# Side-chain replacements in a nanobody modelled against a CENP-V/GFA domain

## The target and its site

The target is a CENP-V/GFA domain-containing protein from Oomycota, and the sequence used may represent one domain of it. The site is a surface of strands bordered by loops. The binder is a 113-residue nanobody that approaches it with all three complementarity-determining regions (CDRs). All structures are computed, and every binding outcome is a prediction from a modelled interface, not a measurement.

Target sequence: MDKTVVSHSGACHCKRVKFEFDAEGDLVAFDCNCSICAMKRNIHTIVPKTAFRLLEGEDVLTTYTFNTHIAKHKFCSVCGVATRFIARINPEAVGITIACIAPGTLNNVVVQTYDGRNLLSTVS

Starting nanobody: QVQLQESGGGLVQPGGSLRLSCAASGTDFKIYVMGWYRQAPGKERELVASIFGRSYEVYAESVEGRFTISRDNVKNTLYLQMNSLKPEDTAMYYCRDFYTGSWGQGTQVTVSS

Co-folded model of the target and the binder:
Amino acid sequence: MDKTVVSHSGACHCKRVKFEFDAEGDLVAFDCNCSICAMKRNIHTIVPKTAFRLLEGEDVLTTYTFNTHIAKHKFCSVCGVATRFIARINPEAVGITIACIAPGTLNNVVVQTYDGRNLLSTVS
Amino acid sequence: QVQLQESGGGLVQPGGSLRLSCAASGTDFKIYVMGWYRQAPGKERELVASIFGRSYEVYAESVEGRFTISRDNVKNTLYLQMNSLKPEDTAMYYCRDFYTGSWGQGTQVTVSS
Repeated sequence: MDKTVVSHSGACHCKRVKFEFDAEGDLVAFDCNCSICAMKRNIHTIVPKTAFRLLEGEDVLTTYTFNTHIAKHKFCSVCGVATRFIARINPEAVGITIACIAPGTLNNVVVQTYDGRNLLSTVS
Repeated sequence: QVQLQESGGGLVQPGGSLRLSCAASGTDFKIYVMGWYRQAPGKERELVASIFGRSYEVYAESVEGRFTISRDNVKNTLYLQMNSLKPEDTAMYYCRDFYTGSWGQGTQVTVSS
């Protein structure tokens, strides 16, 4: 059975932050109900950090942390769009905001809800 | 809370095979982002294999071609098929859910002549 991994591209709204990542065209995404994810509407997919590449915009990225200050949420300082986060519990993985992914490589996105308010969360 | 339980470890001769299982329970969700780690005595825990999404698999260079990660979402179980085992594969093997960060208790694999 052939595995089909493609290079997805994405950006913030103003396009100053640009990135790529390797994953299937059929993505699994997580809709976490913890406060930061709910407020940001942070539906995200999780990939190994070695599959992710920041292409442009390091100079305009701001890192937001809170509580334990371990999880790192990255957003564009110009347009405010959050493009990714680095998980507290699994620093080998990166969460990528689905809405920032260019649609040309996406076949399907399956969203799985997650009760992060009542469970340990990788995003805080 | 996710509970993870590994099984399938044991003693095997070099060149042998083992299949590890990791049963997930606790919260009602499908497993999509998981991996196997190992820790040899005196060494740090290292990622051996991971699965992301439906079938995106990543392997450490030292095990590529010999180990295969897979999962059964009906049984909520992650597997690691280990073939052509070498003495340097001797370690405690742990499964981990990458979304919650939960670890299992581990299962010992010993490869000796």

Numbering is sequential along each chain and follows no antibody scheme. Residues belong to the binder unless attributed to the target. Each variant is built on, and compared with, the best design so far.

## CDR2 and the neighbouring loops

The first variant combines Y32L and Y56E. In CDR1, Y32 rests on target V28 and Q112. In CDR2, Y56 lies against target V5, A23 and P48 and makes a backbone hydrogen bond with target E24. The variant's affinity is estimated to be far lower than that of the starting design. No reliable pose emerges. Glutamate may be unwelcome beside the acidic target E24, although Y32L could also contribute.

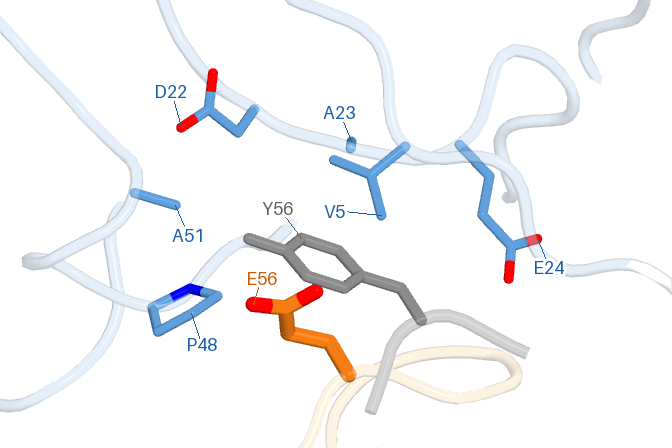
Y56E, with the old side chain in gray, the new one in orange and target V5, D22, A23, E24 and P48 in blue. The close-ups each come from a single predicted structure, whose polar contacts are dashed; the description keeps to bonds found in a majority of the models.

Y56P alters the same tyrosine, while G101R replaces a CDR3 glycine that grazes target I89. This binder is predicted to bind much more weakly than the starting design. Its placement is uncertain. Proline removes a backbone NH and restricts the loop, while arginine adds bulk where there was no side chain, so either could be responsible.

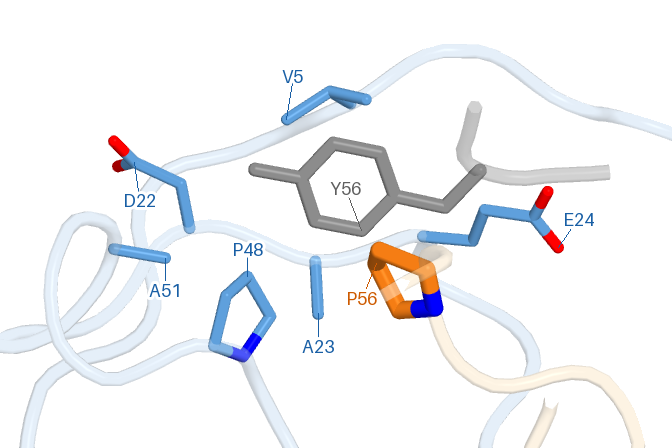
Y56P near target V5, A23, E24 and P48.

G53K and Y99D come next. G53 in CDR2 brushes target E24 and V28. Y99 in CDR3 contacts target F30, H44 and Y114 and hydrogen-bonds to target H44 and, through the backbone, T122. The predicted interaction suffers severely. The model finds no dependable arrangement. Aspartate is probably a poor partner for this aromatic patch, and lysine may not fit at position 53.

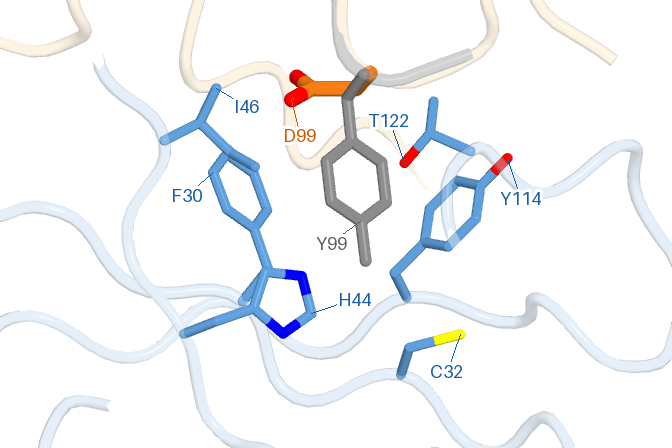
Y99D laid onto the earlier design's pose, near target F30, H44, Y114 and T122.

Y99L changes that tyrosine differently and is paired with F52W, at a CDR2 phenylalanine lying on target I46, V47 and P48. The outcome is a binder predicted to be tighter than the starting design. W52 keeps those contacts and reaches target A93. L99 loses target H44 but still meets target F30 and Y114, with a backbone hydrogen bond to the latter. Broader nonpolar coverage by tryptophan is a plausible explanation, though its effect is not isolated. Both replacements are carried forward.

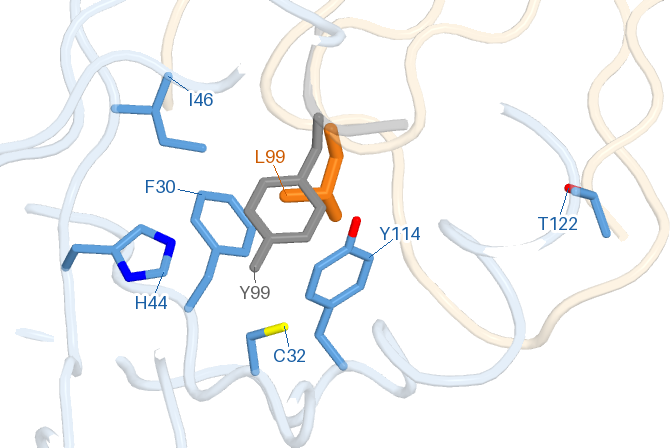
Y99L among target F30, H44, I46 and Y114.

W52M is then combined with S55I. W52 spans target I46, V47, P48 and A93, and S55 in CDR2 hydrogen-bonds to target E24 and the backbone of target D2. With these in place, the binder is expected to fall far short of the best design so far. M52 loses target I46 and V47, while I55 touches target K3, A23 and E24 without hydrogen bonding. A flexible methionine probably covers this surface less well than a flat ring.

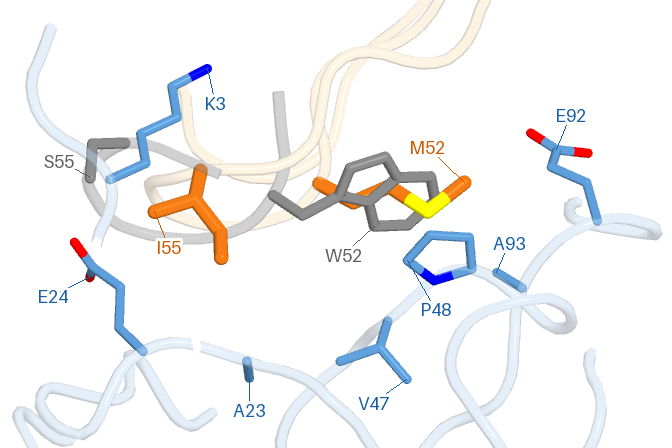
W52M and S55I near target K3, E24, V47, P48 and A93.

G53V fills the glycine position near target E24 and V28, and R96V removes a CDR3 arginine that hydrogen-bonds to the backbone of target I89. The complex is predicted to be far looser than with the best design so far. No pose is well supported. Valine cannot reproduce the arginine's side-chain bond, and its branching may sit poorly at position 53.

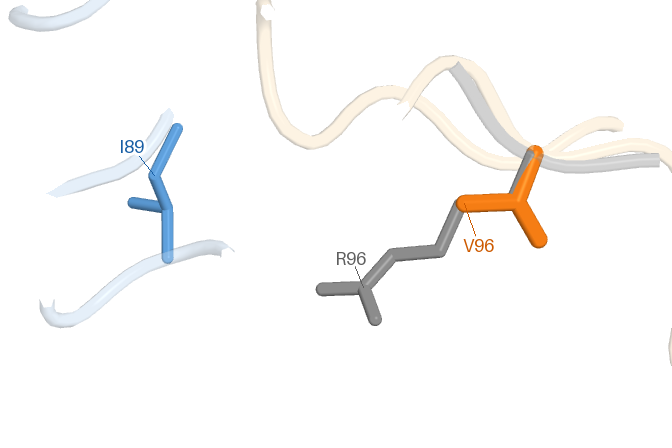
R96V laid onto the earlier design's pose, beside target I89.

W52Q and Y56W replace the rings resting on target I46 to P48 and on target V5 and P48, respectively. Affinity is estimated to be much lower than that of the best design so far. The binding geometry is unresolved. Losing the ring at position 52 may again be costly, although tryptophan could also crowd position 56.

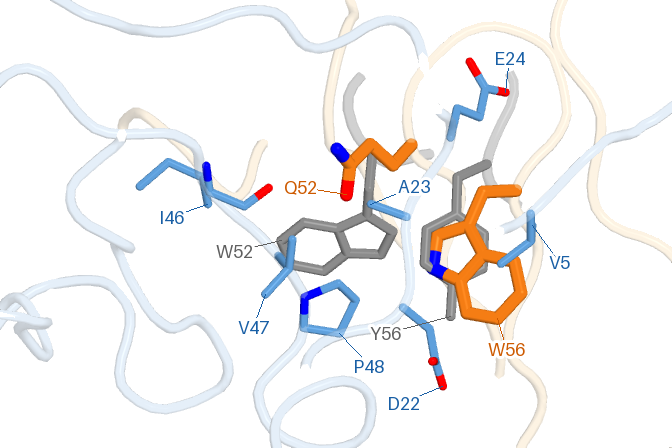
W52Q and Y56W near target V5, E24, I46, V47 and P48.

Y56R alters the tyrosine on target V5 and P48, alongside E57T at a CDR2 position now without steady contact. This binder is predicted to bind about as strongly as the best design so far. R56 touches target V5 and E24, while T57 makes no lasting contact. Position 56 therefore appears not to require a ring, perhaps because arginine offers a long nonpolar stem and a charge suited to the acidic surroundings. Neither replacement is retained.

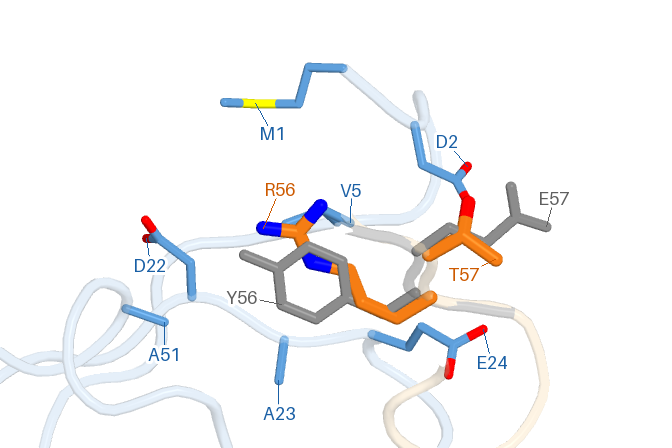
Y56R and E57T near target V5, D22 and E24.

## CDR3 and the rim of the site

In CDR3, F98H replaces a ring that contacts target N90 and shares a backbone hydrogen bond with it, and T100P replaces a threonine on target L119. The modelled interaction suffers. H98 adds a hydrogen bond to target N90, and P100 touches target L119 and L120, so the contacts do not explain the loss. Proline may strain the loop.

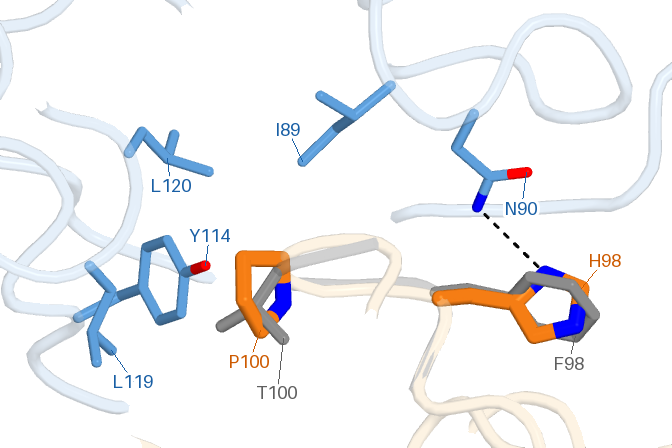
F98H and T100P near target I89, N90, L119 and L120.

T100W and G101M enlarge the residues next to target L119 and I89, respectively. The result is a binder predicted to be looser than the best design so far. W100 stays on target L119, and M101 lies against target I89 and N90. Nothing in these contacts accounts for the decline, but the loop may depend on the backbone freedom of glycine.

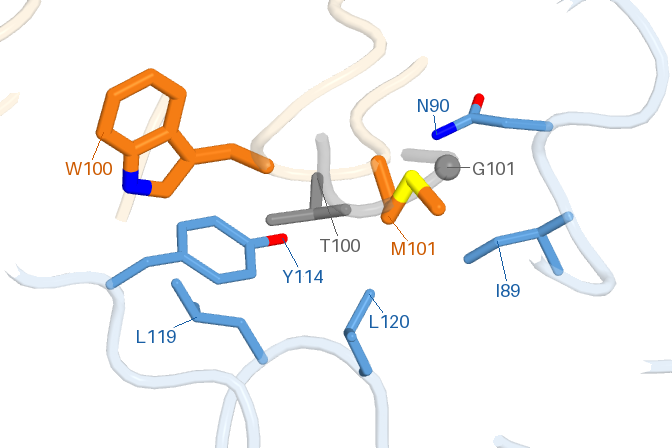
T100W and G101M near target I89, N90, Y114 and L119.

Y32V shortens the tyrosine now on target V28, F30 and Q112, while S55V removes the hydroxyl near target D2 and E24. With both in place, the binder is expected to roughly match the best design so far. V32 retains target V28 and F30, V55 keeps the backbone bond to target E24, and R54 gains a salt bridge with that glutamate. These gains and retained contacts may offset the losses. The variant is not carried forward.

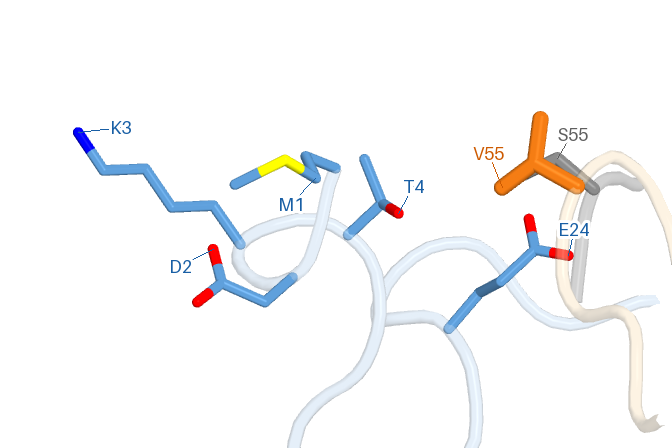
S55V near target D2, K3 and E24.

V58A, in CDR2, and G101I change residues that only skim target P48 and I89, respectively. The complex is predicted to be looser than with the best design so far. A58 has no steady contact, and I101 settles against target I89. Every variant with a side chain at position 101 has fared worse, which suggests a preference for glycine, although each carries a second replacement.

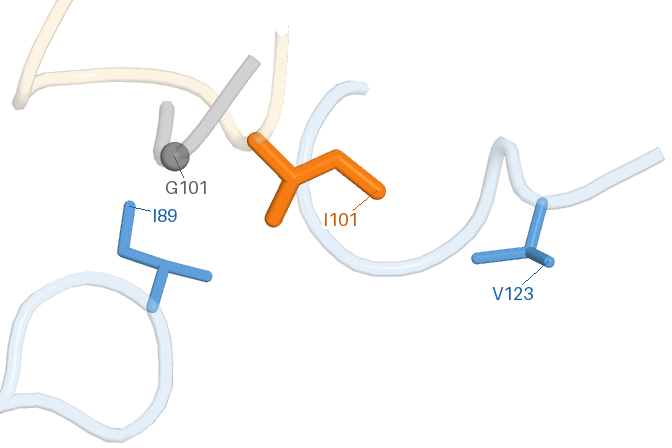
G101I near target I89 and V123.

V58W enlarges the valine near target P48. It accompanies L99M, at the leucine that contacts target F30 and Y114 and makes a backbone bond to the latter. The estimated affinity is far below that of the best design so far. No credible pose is obtained. Methionine is a modest change from leucine, so crowding by W58 is a reasonable but untested suspicion.

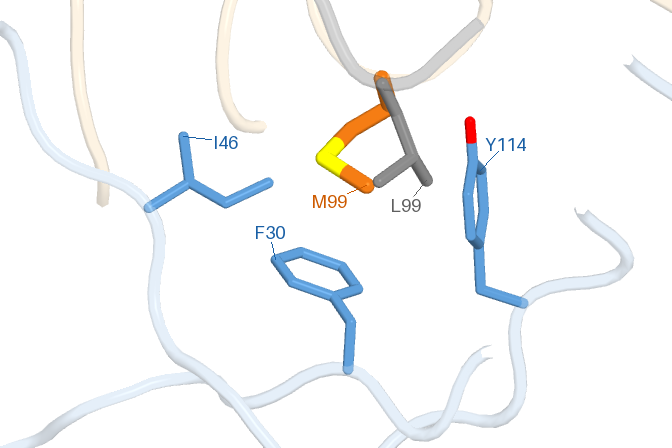
L99M near target F30, I46 and Y114.

Y32S removes the ring on target V28, F30 and Q112, and R96F removes the arginine bonded to the backbone of target I89. This binder is predicted to bind far more weakly than the best design so far. The model cannot place it with confidence. Serine offers little of the nonpolar surface that tyrosine or valine provides, and phenylalanine has no side-chain hydrogen-bond donor, so both may contribute.

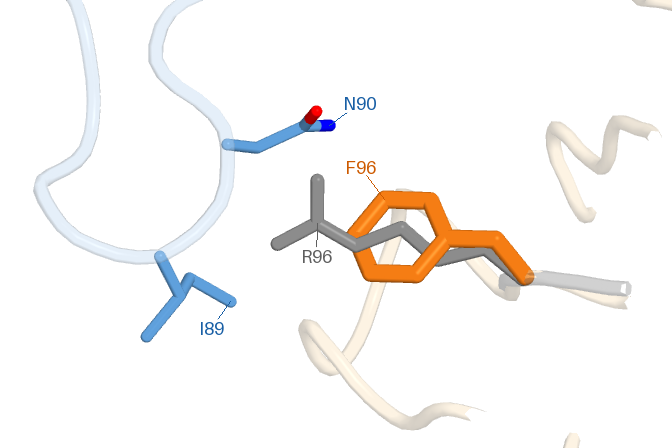
R96F laid onto the earlier design's pose, near target I89 and N90.

## CDR1, CDR2 and the target strands

F29Y and M34A alter CDR1 residues that have no steady contact with the target. The predicted interaction benefits. Y29 now lies against target Q112, Y114 and L119, while A34 remains out of contact. The tyrosine probably extends the interface, although the smaller residue at position 34 may help by letting the loop shift. Both replacements are carried forward.

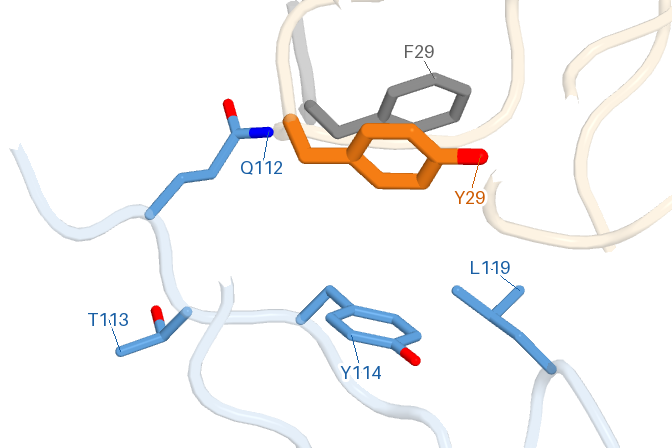
F29Y near target Q112, Y114 and L119.

V33M lengthens a CDR1 valine on target F30 and I46, and L99W enlarges the leucine on target F30 and Y114. The outcome is a binder predicted to be much looser than the best design so far. M33 adds target V28 and W99 adds target C32, H44 and I46, but Y29 and T100 both lose target L119. Two larger side chains sharing the same patch may displace their neighbours.

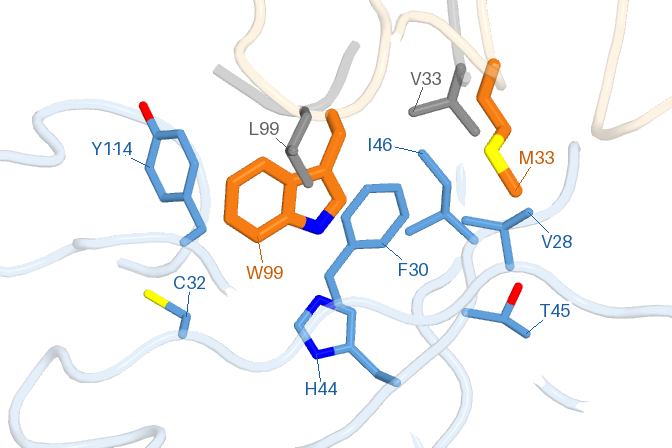
V33M and L99W among target V28, F30, C32, H44, I46 and Y114.

G53N adds a side chain beside target E24 and V28, and L99Y restores the original tyrosine in place of the leucine on target F30 and Y114. With these in place, the binder is expected to outperform the best design so far. N53 hydrogen-bonds to target E24 and the backbone of target D26 and V28, and touches target L27. Y99 regains its bond to target H44 and also meets target I46. In the framework, Y37 and L47 engage target N90 and P91, respectively.

Unlike lysine or valine, asparagine has a short amide that can pair with exposed backbone groups, which may explain its fit. The tyrosine could share the credit, and both replacements are carried forward.

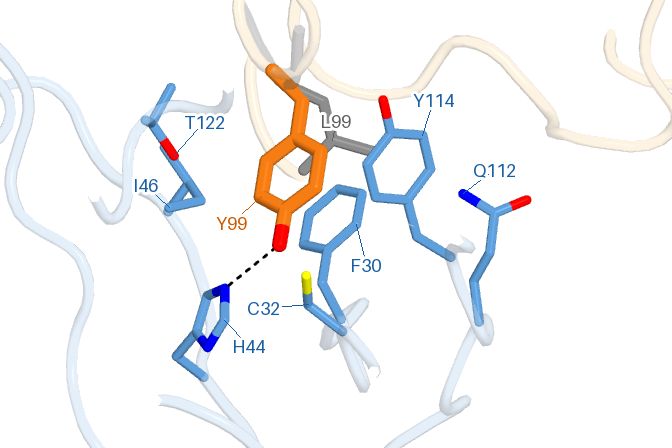
L99Y among target F30, H44, I46 and Y114.

R54F replaces a CDR2 arginine lying along target E24, D26 and V28, and T100A trims a threonine now on target Y114. The predicted complex is about as tight as with the best design so far. F54 spreads over target M1, D26, L27, V28 and V110, and A100 still touches target Y114. The added packing may be offset by the loss of a positive charge near acidic residues and of R96's bond to the target N90 backbone. Neither replacement is retained.

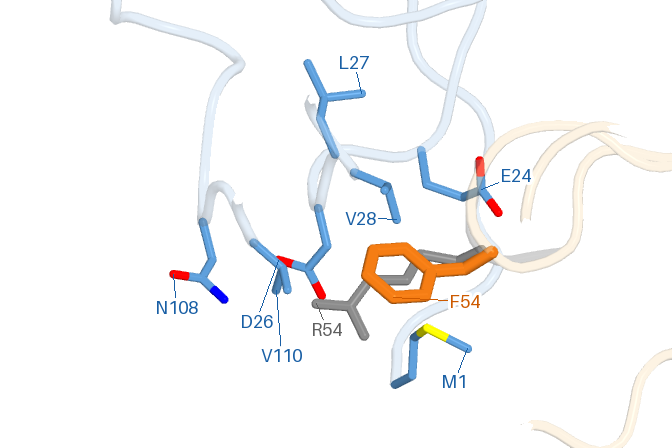
R54F near target M1, E24, D26, L27, V28 and V110.

S55D changes the serine that touches target K3 and hydrogen-bonds to target E24, while R96F changes the arginine now bonded to the target N90 backbone. Affinity is estimated to be lower than that of the best design so far. D55 forms a salt bridge with target K3 but sits close to the like-charged target E24. F96 rests on target I89 without a hydrogen bond, and L47 loses target P91. Repulsion and the missing bond may together outweigh the salt bridge.

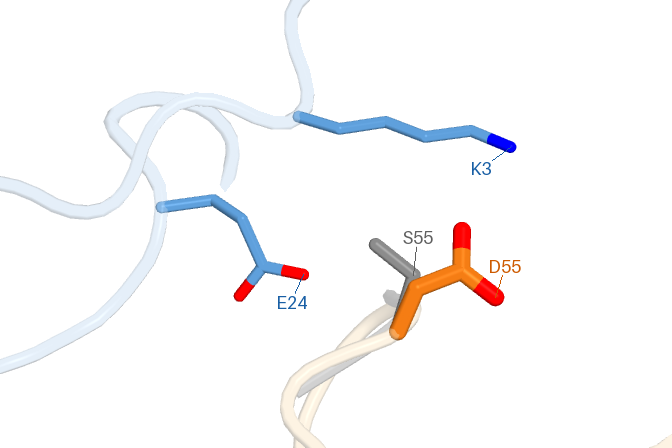
S55D near target K3 and E24.

## The assembled interface

The best design overall is the G53N/L99Y variant. It differs from the start by F29Y, M34A, F52W and G53N, has a confidently modelled interface, and is predicted to bind far more strongly than the starting nanobody.

Final nanobody: QVQLQESGGGLVQPGGSLRLSCAASGTDYKIYVAGWYRQAPGKERELVASIWNRSYEVYAESVEGRFTISRDNVKNTLYLQMNSLKPEDTAMYYCRDFYTGSWGQGTQVTVSS

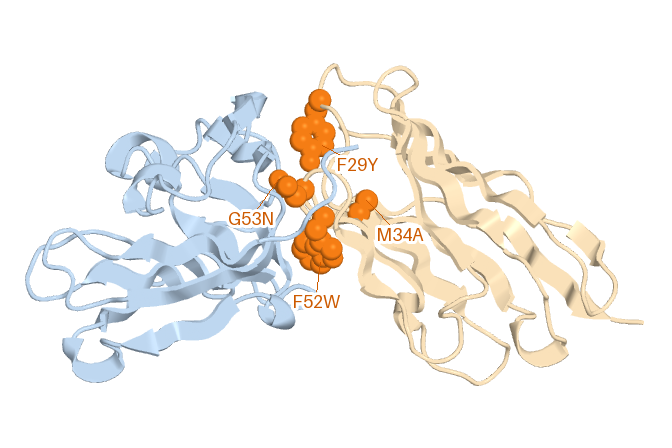
The final complex, with the target in pale blue, the binder in pale orange and side chains that differ from the start as orange spheres.

Because replacements are made in pairs, preferences at single positions remain inferences. The predictions favor a broad aromatic residue at position 52, over target I46 to P48, and tyrosine at position 29, against target F30, Q112 and Y114. At position 99 they accept leucine or tyrosine on the target's aromatic patch, with tyrosine also bonding to target H44. The polar contacts they favor are asparagine at position 53, along target E24 to V28, and arginine at position 96, reaching the backbone of target I89 or N90.

There is some latitude: variants with valine at 32 and 55, arginine at 56, phenylalanine at 54 or alanine at 100 are predicted to hold their ground. The predictions disfavor acidic residues at 55 and 56 near target E24 or at 99, proline at 56 or 100, loss of the ring at 52, added bulk at 33 and 99 together, and the side chains tried in place of G101. Additional contacts alone do not ensure tighter predicted binding at this site.